Mutating a nanobody against a Salmonella exoribonuclease

The target is a 3'-5' exoribonuclease from Salmonella enterica, possibly a single domain of it: MTDVFVYVFPLSKKTNAAPACFSAVFFDGLQGGFGNDFYIQVDVESSRQAGLDVSQELLRAAMKSGANGNSVFSGENRCSLRLALHALLGFLFVKPETAALKTSPDSLRIWTNSPSIMSAALQCFGLDEKWNVHPLDFQTIVTAGDLLGLKEPNFSSTEPVEIAREHATYLAELLHRLNQKKRLSVVK

The starting binder is a 123-residue nanobody: QVQLQESGGGLVQAGGSLRLSCAASGRTFSTYTMGWFRQAPGKEREFVTAITGSDGSTNYADSVKGRFTISRDNAKNTAYLQMNSLKPEDTAVYYCAGVGPRSGSDSGKNLYWGQGTQVTVSS

Residues are numbered sequentially along each chain, not by an antibody scheme. All structures and binding outcomes here are computed, and none has been tested by experiment.

The nanobody sits across the target helix running from R82 to F91, which it meets with all three CDRs and with framework residues F37 and F47. CDR3 also reaches the target strand around D37 and the loop around N77. Each round mutates the incumbent, the best design so far, and is judged against it.

Round 1 makes K109Y in CDR3, where the lysine forms a salt bridge with target E76. Predicted binding after K109Y is far weaker, and the mutation is dropped. The variant has no reliable pose to inspect. Losing the charge pair may matter, as may fitting a rigid ring where a flexible chain lay.

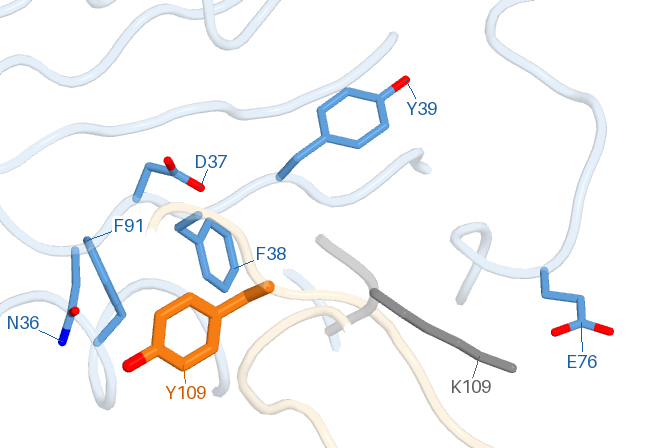
K109Y laid onto the earlier pose near target E76 and Y39, with the old side chain gray, the new one orange and target residues blue. The close-ups each come from a single predicted structure, whose polar contacts are dashed; some don't hold up in repeat predictions, and the text doesn't count them.

Round 2 combines V99E and S103T in CDR3. The valine packs against target F38, I40, L83 and A87, while the serine has no lasting contact. Against the target, this form is predicted to perform far worse than the incumbent, and it is discarded. No dependable pose emerges. A carboxylate in a hydrophobic patch is the likelier culprit, though the mutations are not separated.

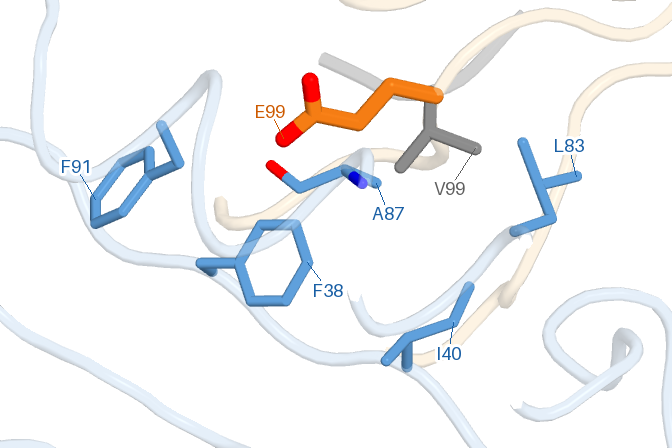
V99E laid onto the earlier pose among target F38, I40, L83 and A87.

Round 3 pairs T58V in CDR2 with R102P in CDR3. The threonine only grazes target H86. The arginine makes a salt bridge and a backbone hydrogen bond with target D37, touches V161 and lies near the like-charged R165. This form is expected to grip the target far less tightly and is rejected. Its placement is uncertain. Proline has neither a charge nor a backbone NH, so it could undo the pairing with D37, but T58V may share the blame.

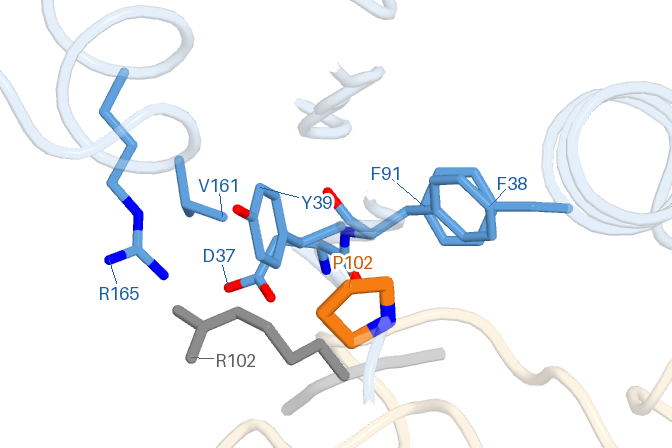
R102P laid onto the earlier pose near target D37, V161 and R165.

Round 4 makes N59D in CDR2. The asparagine hydrogen bonds to target R82 and rests against H86. The complex is predicted to bind far more tightly, and this variant becomes the incumbent. The aspartate forms a salt bridge with R82 and adds a hydrogen bond to H86 while still packing on it. The gain probably comes from placing a negative charge beside a basic patch with almost no change in shape.

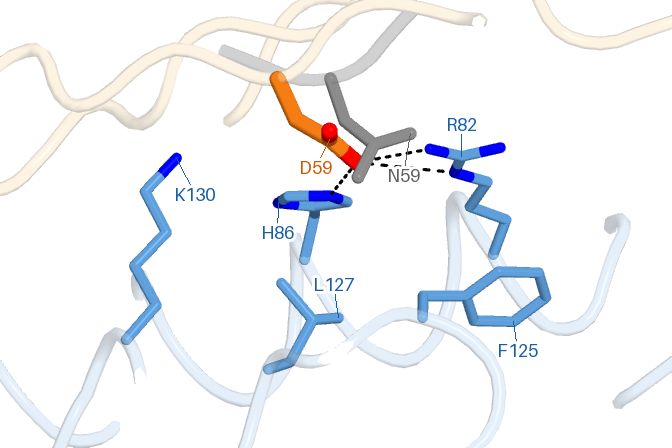
N59D with target R82, H86 and K130.

Round 5 makes S103N in CDR3, whose serine hydrogen bonds to target N36 in the current model. Computed binding after S103N is about the same, so serine stays. The asparagine finds no stable partner, while binder D55 picks up target W131 and binder R102 picks up target Y39. The bond to N36 seems to be worth little, or these shifts offset its loss.

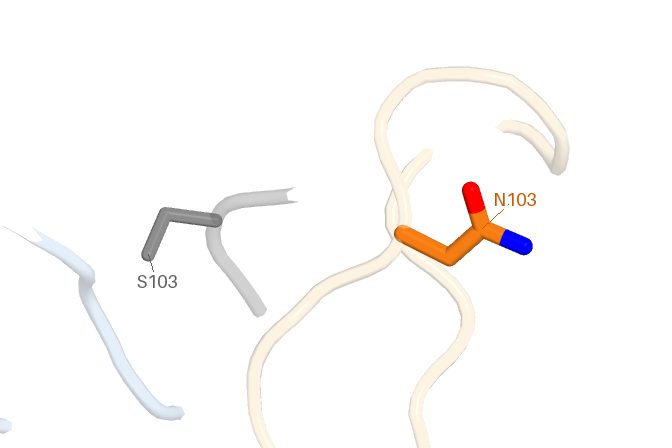
S103N with the old binder laid onto the new pose and no target residue close enough to draw.

Round 6 makes V99Y, replacing the valine that lies against target F38, I40, L83 and A87. The V99Y form is predicted to perform far worse than the incumbent and is dropped. It yields no trustworthy pose. Tyrosine is largely nonpolar, so the likely trouble is too much bulk for the space.

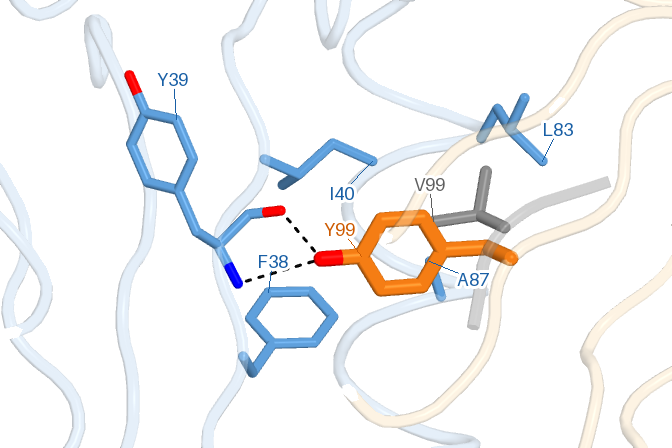
V99Y with target F38, I40, L83 and A87.

Round 7 makes L111V in CDR3. The leucine packs against target I40, N77, R78 and C79, and its backbone hydrogen bonds to N77. The L111V form is modelled to grip about as tightly, and leucine is retained. Valine keeps I40, N77 and the backbone bond but no longer reaches R78 or C79. A shorter hydrophobic side chain appears to suffice here.

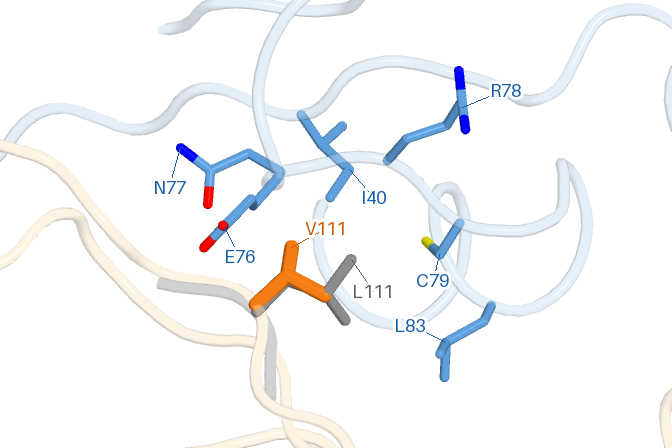
L111V with target I40, N77, R78 and C79.

Round 8 makes S57R in CDR2, where the serine hydrogen bonds to target K130 and touches W131. The complex is predicted to bind more tightly, and S57R joins the incumbent. Arginine bonds to the backbone of K130 and packs on W131. Binder S54 also gains target F93 and V94, while binder T33 loses a bond to target H86. A long side chain that can lie against the indole and donate to a carbonyl plausibly suits this spot, despite the lysine's like charge.

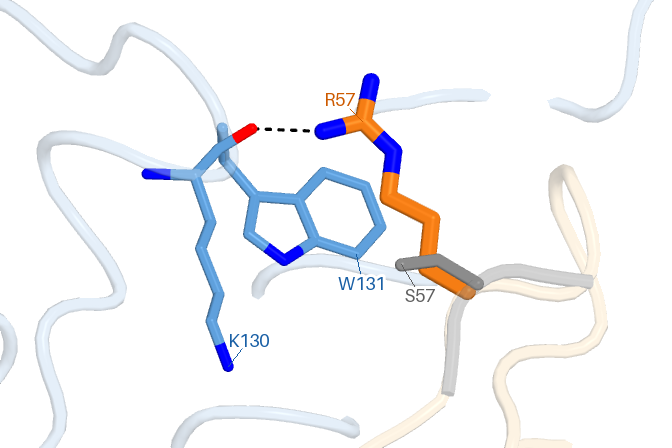
S57R with target K130 and W131.

Round 9 makes A50G in CDR2, removing a methyl group that rests on target H86. Predicted binding after A50G is weaker, so alanine stays. Glycine makes no persistent contact, and new hydrogen bonds from binder S54 and S103 evidently do not compensate. The mutation probably leaves a gap beside the histidine and may loosen the binder's strand.

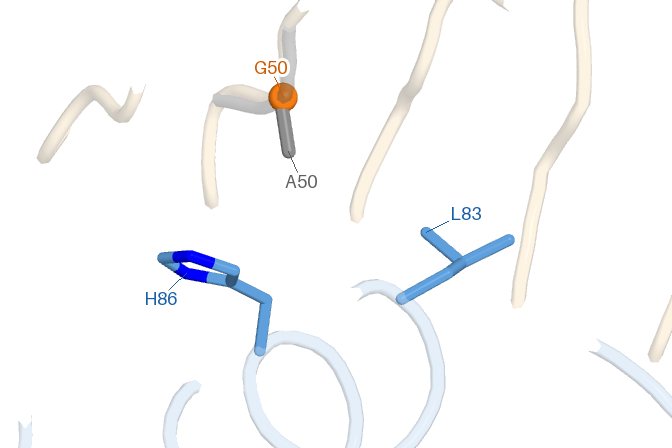
A50G with target L83 and H86.

Round 10 makes L111T, again replacing the leucine that touches target I40, N77, R78 and C79. This form is predicted to perform worse than the incumbent and is set aside. Threonine holds on to N77 alone, though binder E44 gains a bond to target Q49. Valine is about the same size and was tolerated, which points to the polar hydroxyl as the problem.

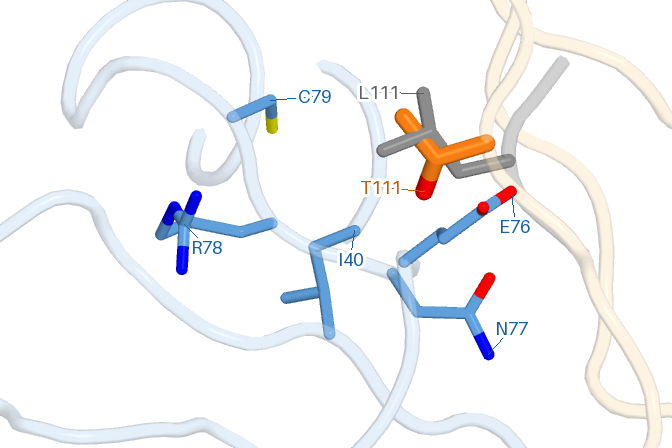
L111T with target I40, N77, R78 and C79.

Round 11 makes V99T, where the valine now contacts target F38, L83 and A87. The V99T form is expected to grip less tightly and is not kept. Threonine touches only A87, and the bond between binder E44 and target Q49 appears again. Since the shape hardly changes, the position seems to need valine's nonpolar surface as well as its size.

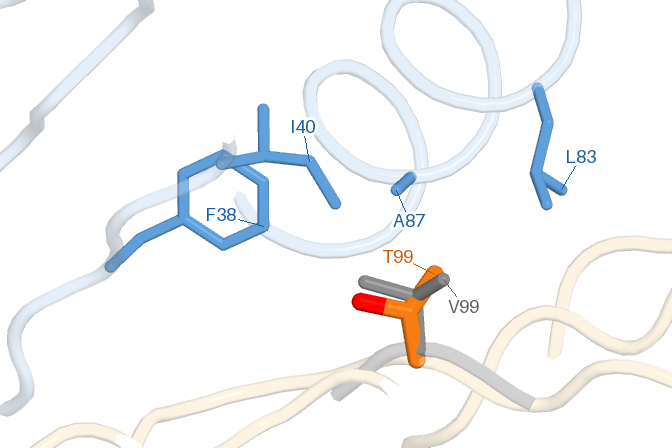
V99T with target F38, L83 and A87.

Round 12 combines T33F in CDR1 with N110T in CDR3. T33 packs on target H86 and A87, and N110 hydrogen bonds to target N77 and the backbone of Y39. The complex is predicted to bind more tightly, and both mutations are carried forward. F33 lies on target L83 and H86, while T110 keeps a backbone bond to N77 and packs on it but gives up Y39. Binder Y32 settles onto target G90, F91 and V94, and binder V99 loses target F38. Broader aromatic cover of the helix may explain the gain, but neither mutation is tested alone.

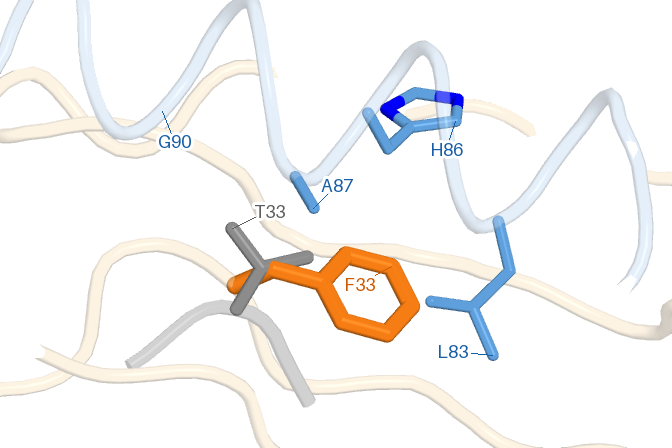
T33F with target L83, H86, A87 and G90.

Round 13 makes the reversion R57S, removing the arginine that meets the target's K130 backbone and W131. Computed binding after R57S is weaker, so arginine stays. Serine still touches W131 but misses K130, and binder S54 loses contacts with target F93 and V94. This mirrors round 8 and suggests that the arginine helps seat the surrounding loop.

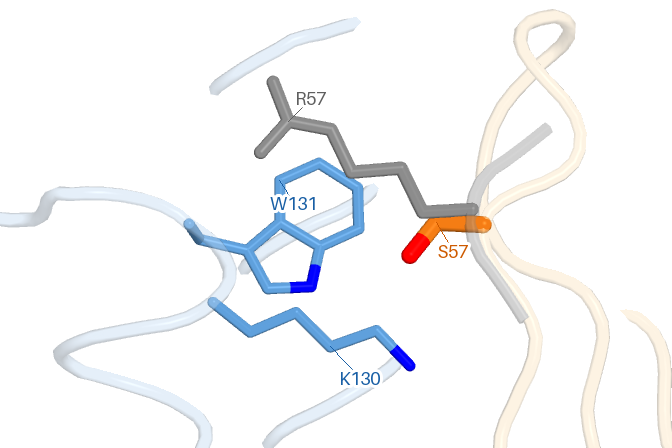
R57S with target K130 and W131.

Round 14 makes A50V at the alanine facing target H86. This form is predicted to perform worse than the incumbent and is dropped. Valine still touches H86, but binder T52 loses target H86 and L89, and a new salt bridge from binder D59 to target K130 does not rescue the design. The extra bulk probably nudges CDR2 off the helix. With glycine also weaker in the models, alanine looks like the size that fits.

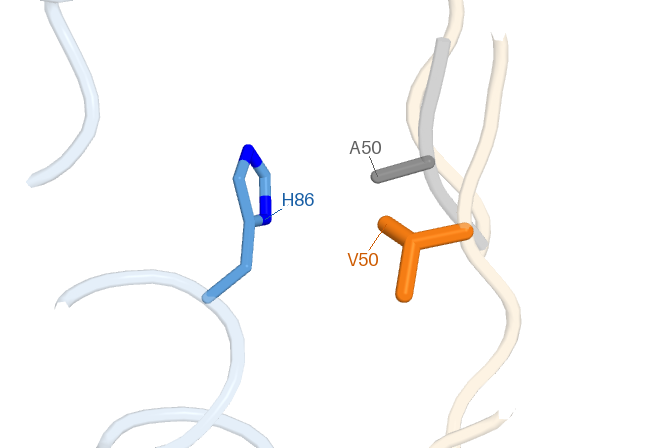
A50V with target H86.

Round 15 pairs G53K in CDR2 with L111D. The glycine brushes target G90, F93 and W131, and the leucine now packs on target N77, C79 and L83, with its backbone bond to N77. This form is expected to grip far less tightly and is rejected. The lysine finds no regular partner, the aspartate keeps only C79, and binder T52 loses target H86 and L89. A charge in leucine's nonpolar niche is a plausible cause, though this round cannot apportion the loss.

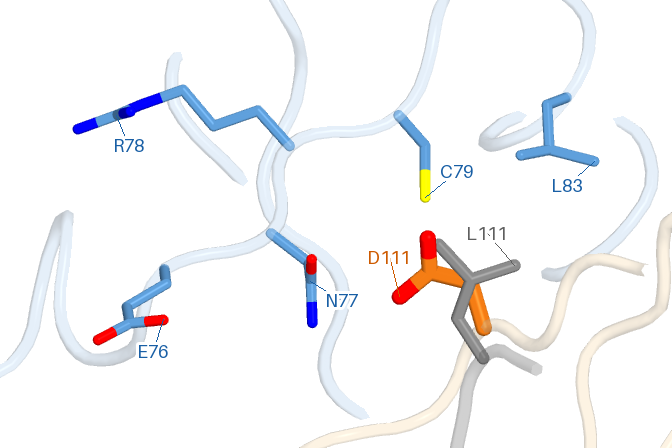
L111D, in the variant also carrying G53K, with target N77, C79 and L83.

Round 16 makes L111D alone, at the same leucine against target N77, C79 and L83. The complex is predicted to bind far less tightly, and leucine stays. Aspartate scarcely reaches C79, and the backbone bonds from binder positions 108 and 111 to target N77 disappear. L111D is thus enough to account for round 15, leaving the effect of G53K unknown. The order of leucine and valine, then threonine, then aspartate suggests a penalty that grows with polarity.

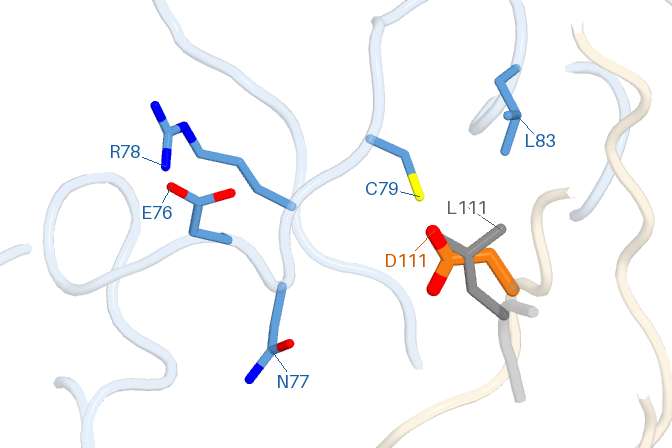
L111D with target N77, C79 and L83.

Round 17 combines V99L and R102Y. The valine now touches target A87, and the arginine forms a salt bridge with target D37 and packs on F38 and Y39. Predicted binding after the pair is weaker, and neither is kept. Leucine reaches nothing new. Tyrosine packs on target D37, F38, Y39 and V161 but cannot form the salt bridge, and binder Y32 and S54 lose contacts around target F91 to K95. The lost charge or crowding at position 99 could each be responsible.

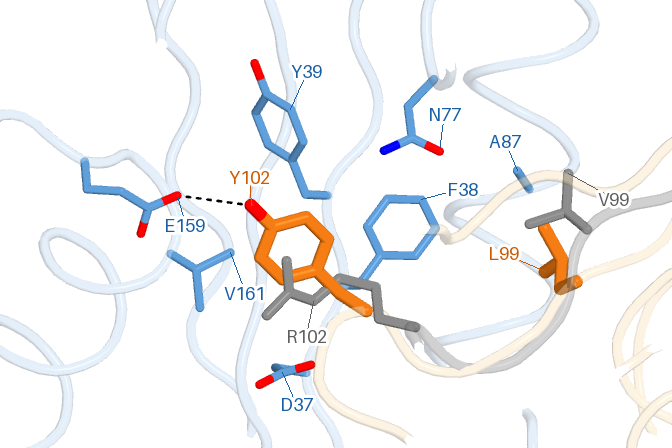
R102Y and V99L with target D37, F38, Y39, A87 and V161.

The best design is the incumbent from round 12, carrying T33F, S57R, N59D and N110T. It has a confidently modelled interface and is predicted to bind far better than the start. Its sequence is: QVQLQESGGGLVQAGGSLRLSCAASGRTFSTYFMGWFRQAPGKEREFVTAITGSDGRTDYADSVKGRFTISRDNAKNTAYLQMNSLKPEDTAVYYCAGVGPRSGSDSGKTLYWGQGTQVTVSS

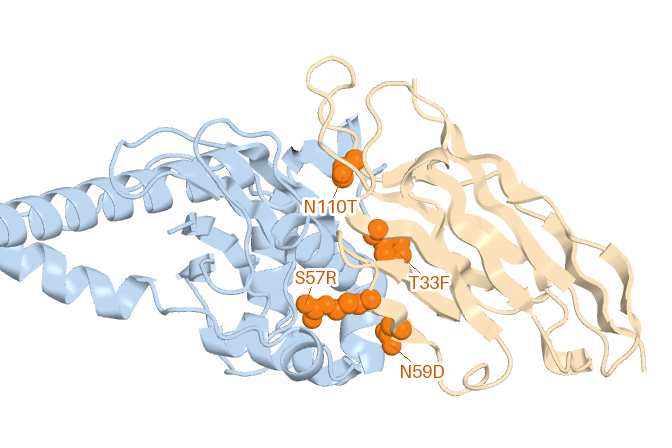
The final complex, with the target pale blue, the binder pale orange and the side chains that differ from the start as orange spheres.

The predictions favor a binder built around the target helix that carries R82, L83 and H86. The clearest preference is for aspartate at binder position 59, paired with target R82 and H86, supported by arginine at 57 against the target's K130 backbone and W131. Alanine suits position 50, where both a smaller and a larger residue fare worse. Phenylalanine at 33 and threonine at 110 are favored as a pair, with binder Y32, F37, F47 and W113 completing an aromatic cover over the helix.

In CDR3, the models favor valine at 99 and a hydrophobic leucine or valine at 111, with the binder's backbone bonded to target N77. They also favor keeping K109 beside target E76 and R102 paired with target D37, although R102 is only ever changed alongside another residue. Position 103 accepts serine or asparagine. The changes they disfavor most clearly are polar or charged side chains at 99 and 111, added bulk at 50 and 99, and tyrosine at 109.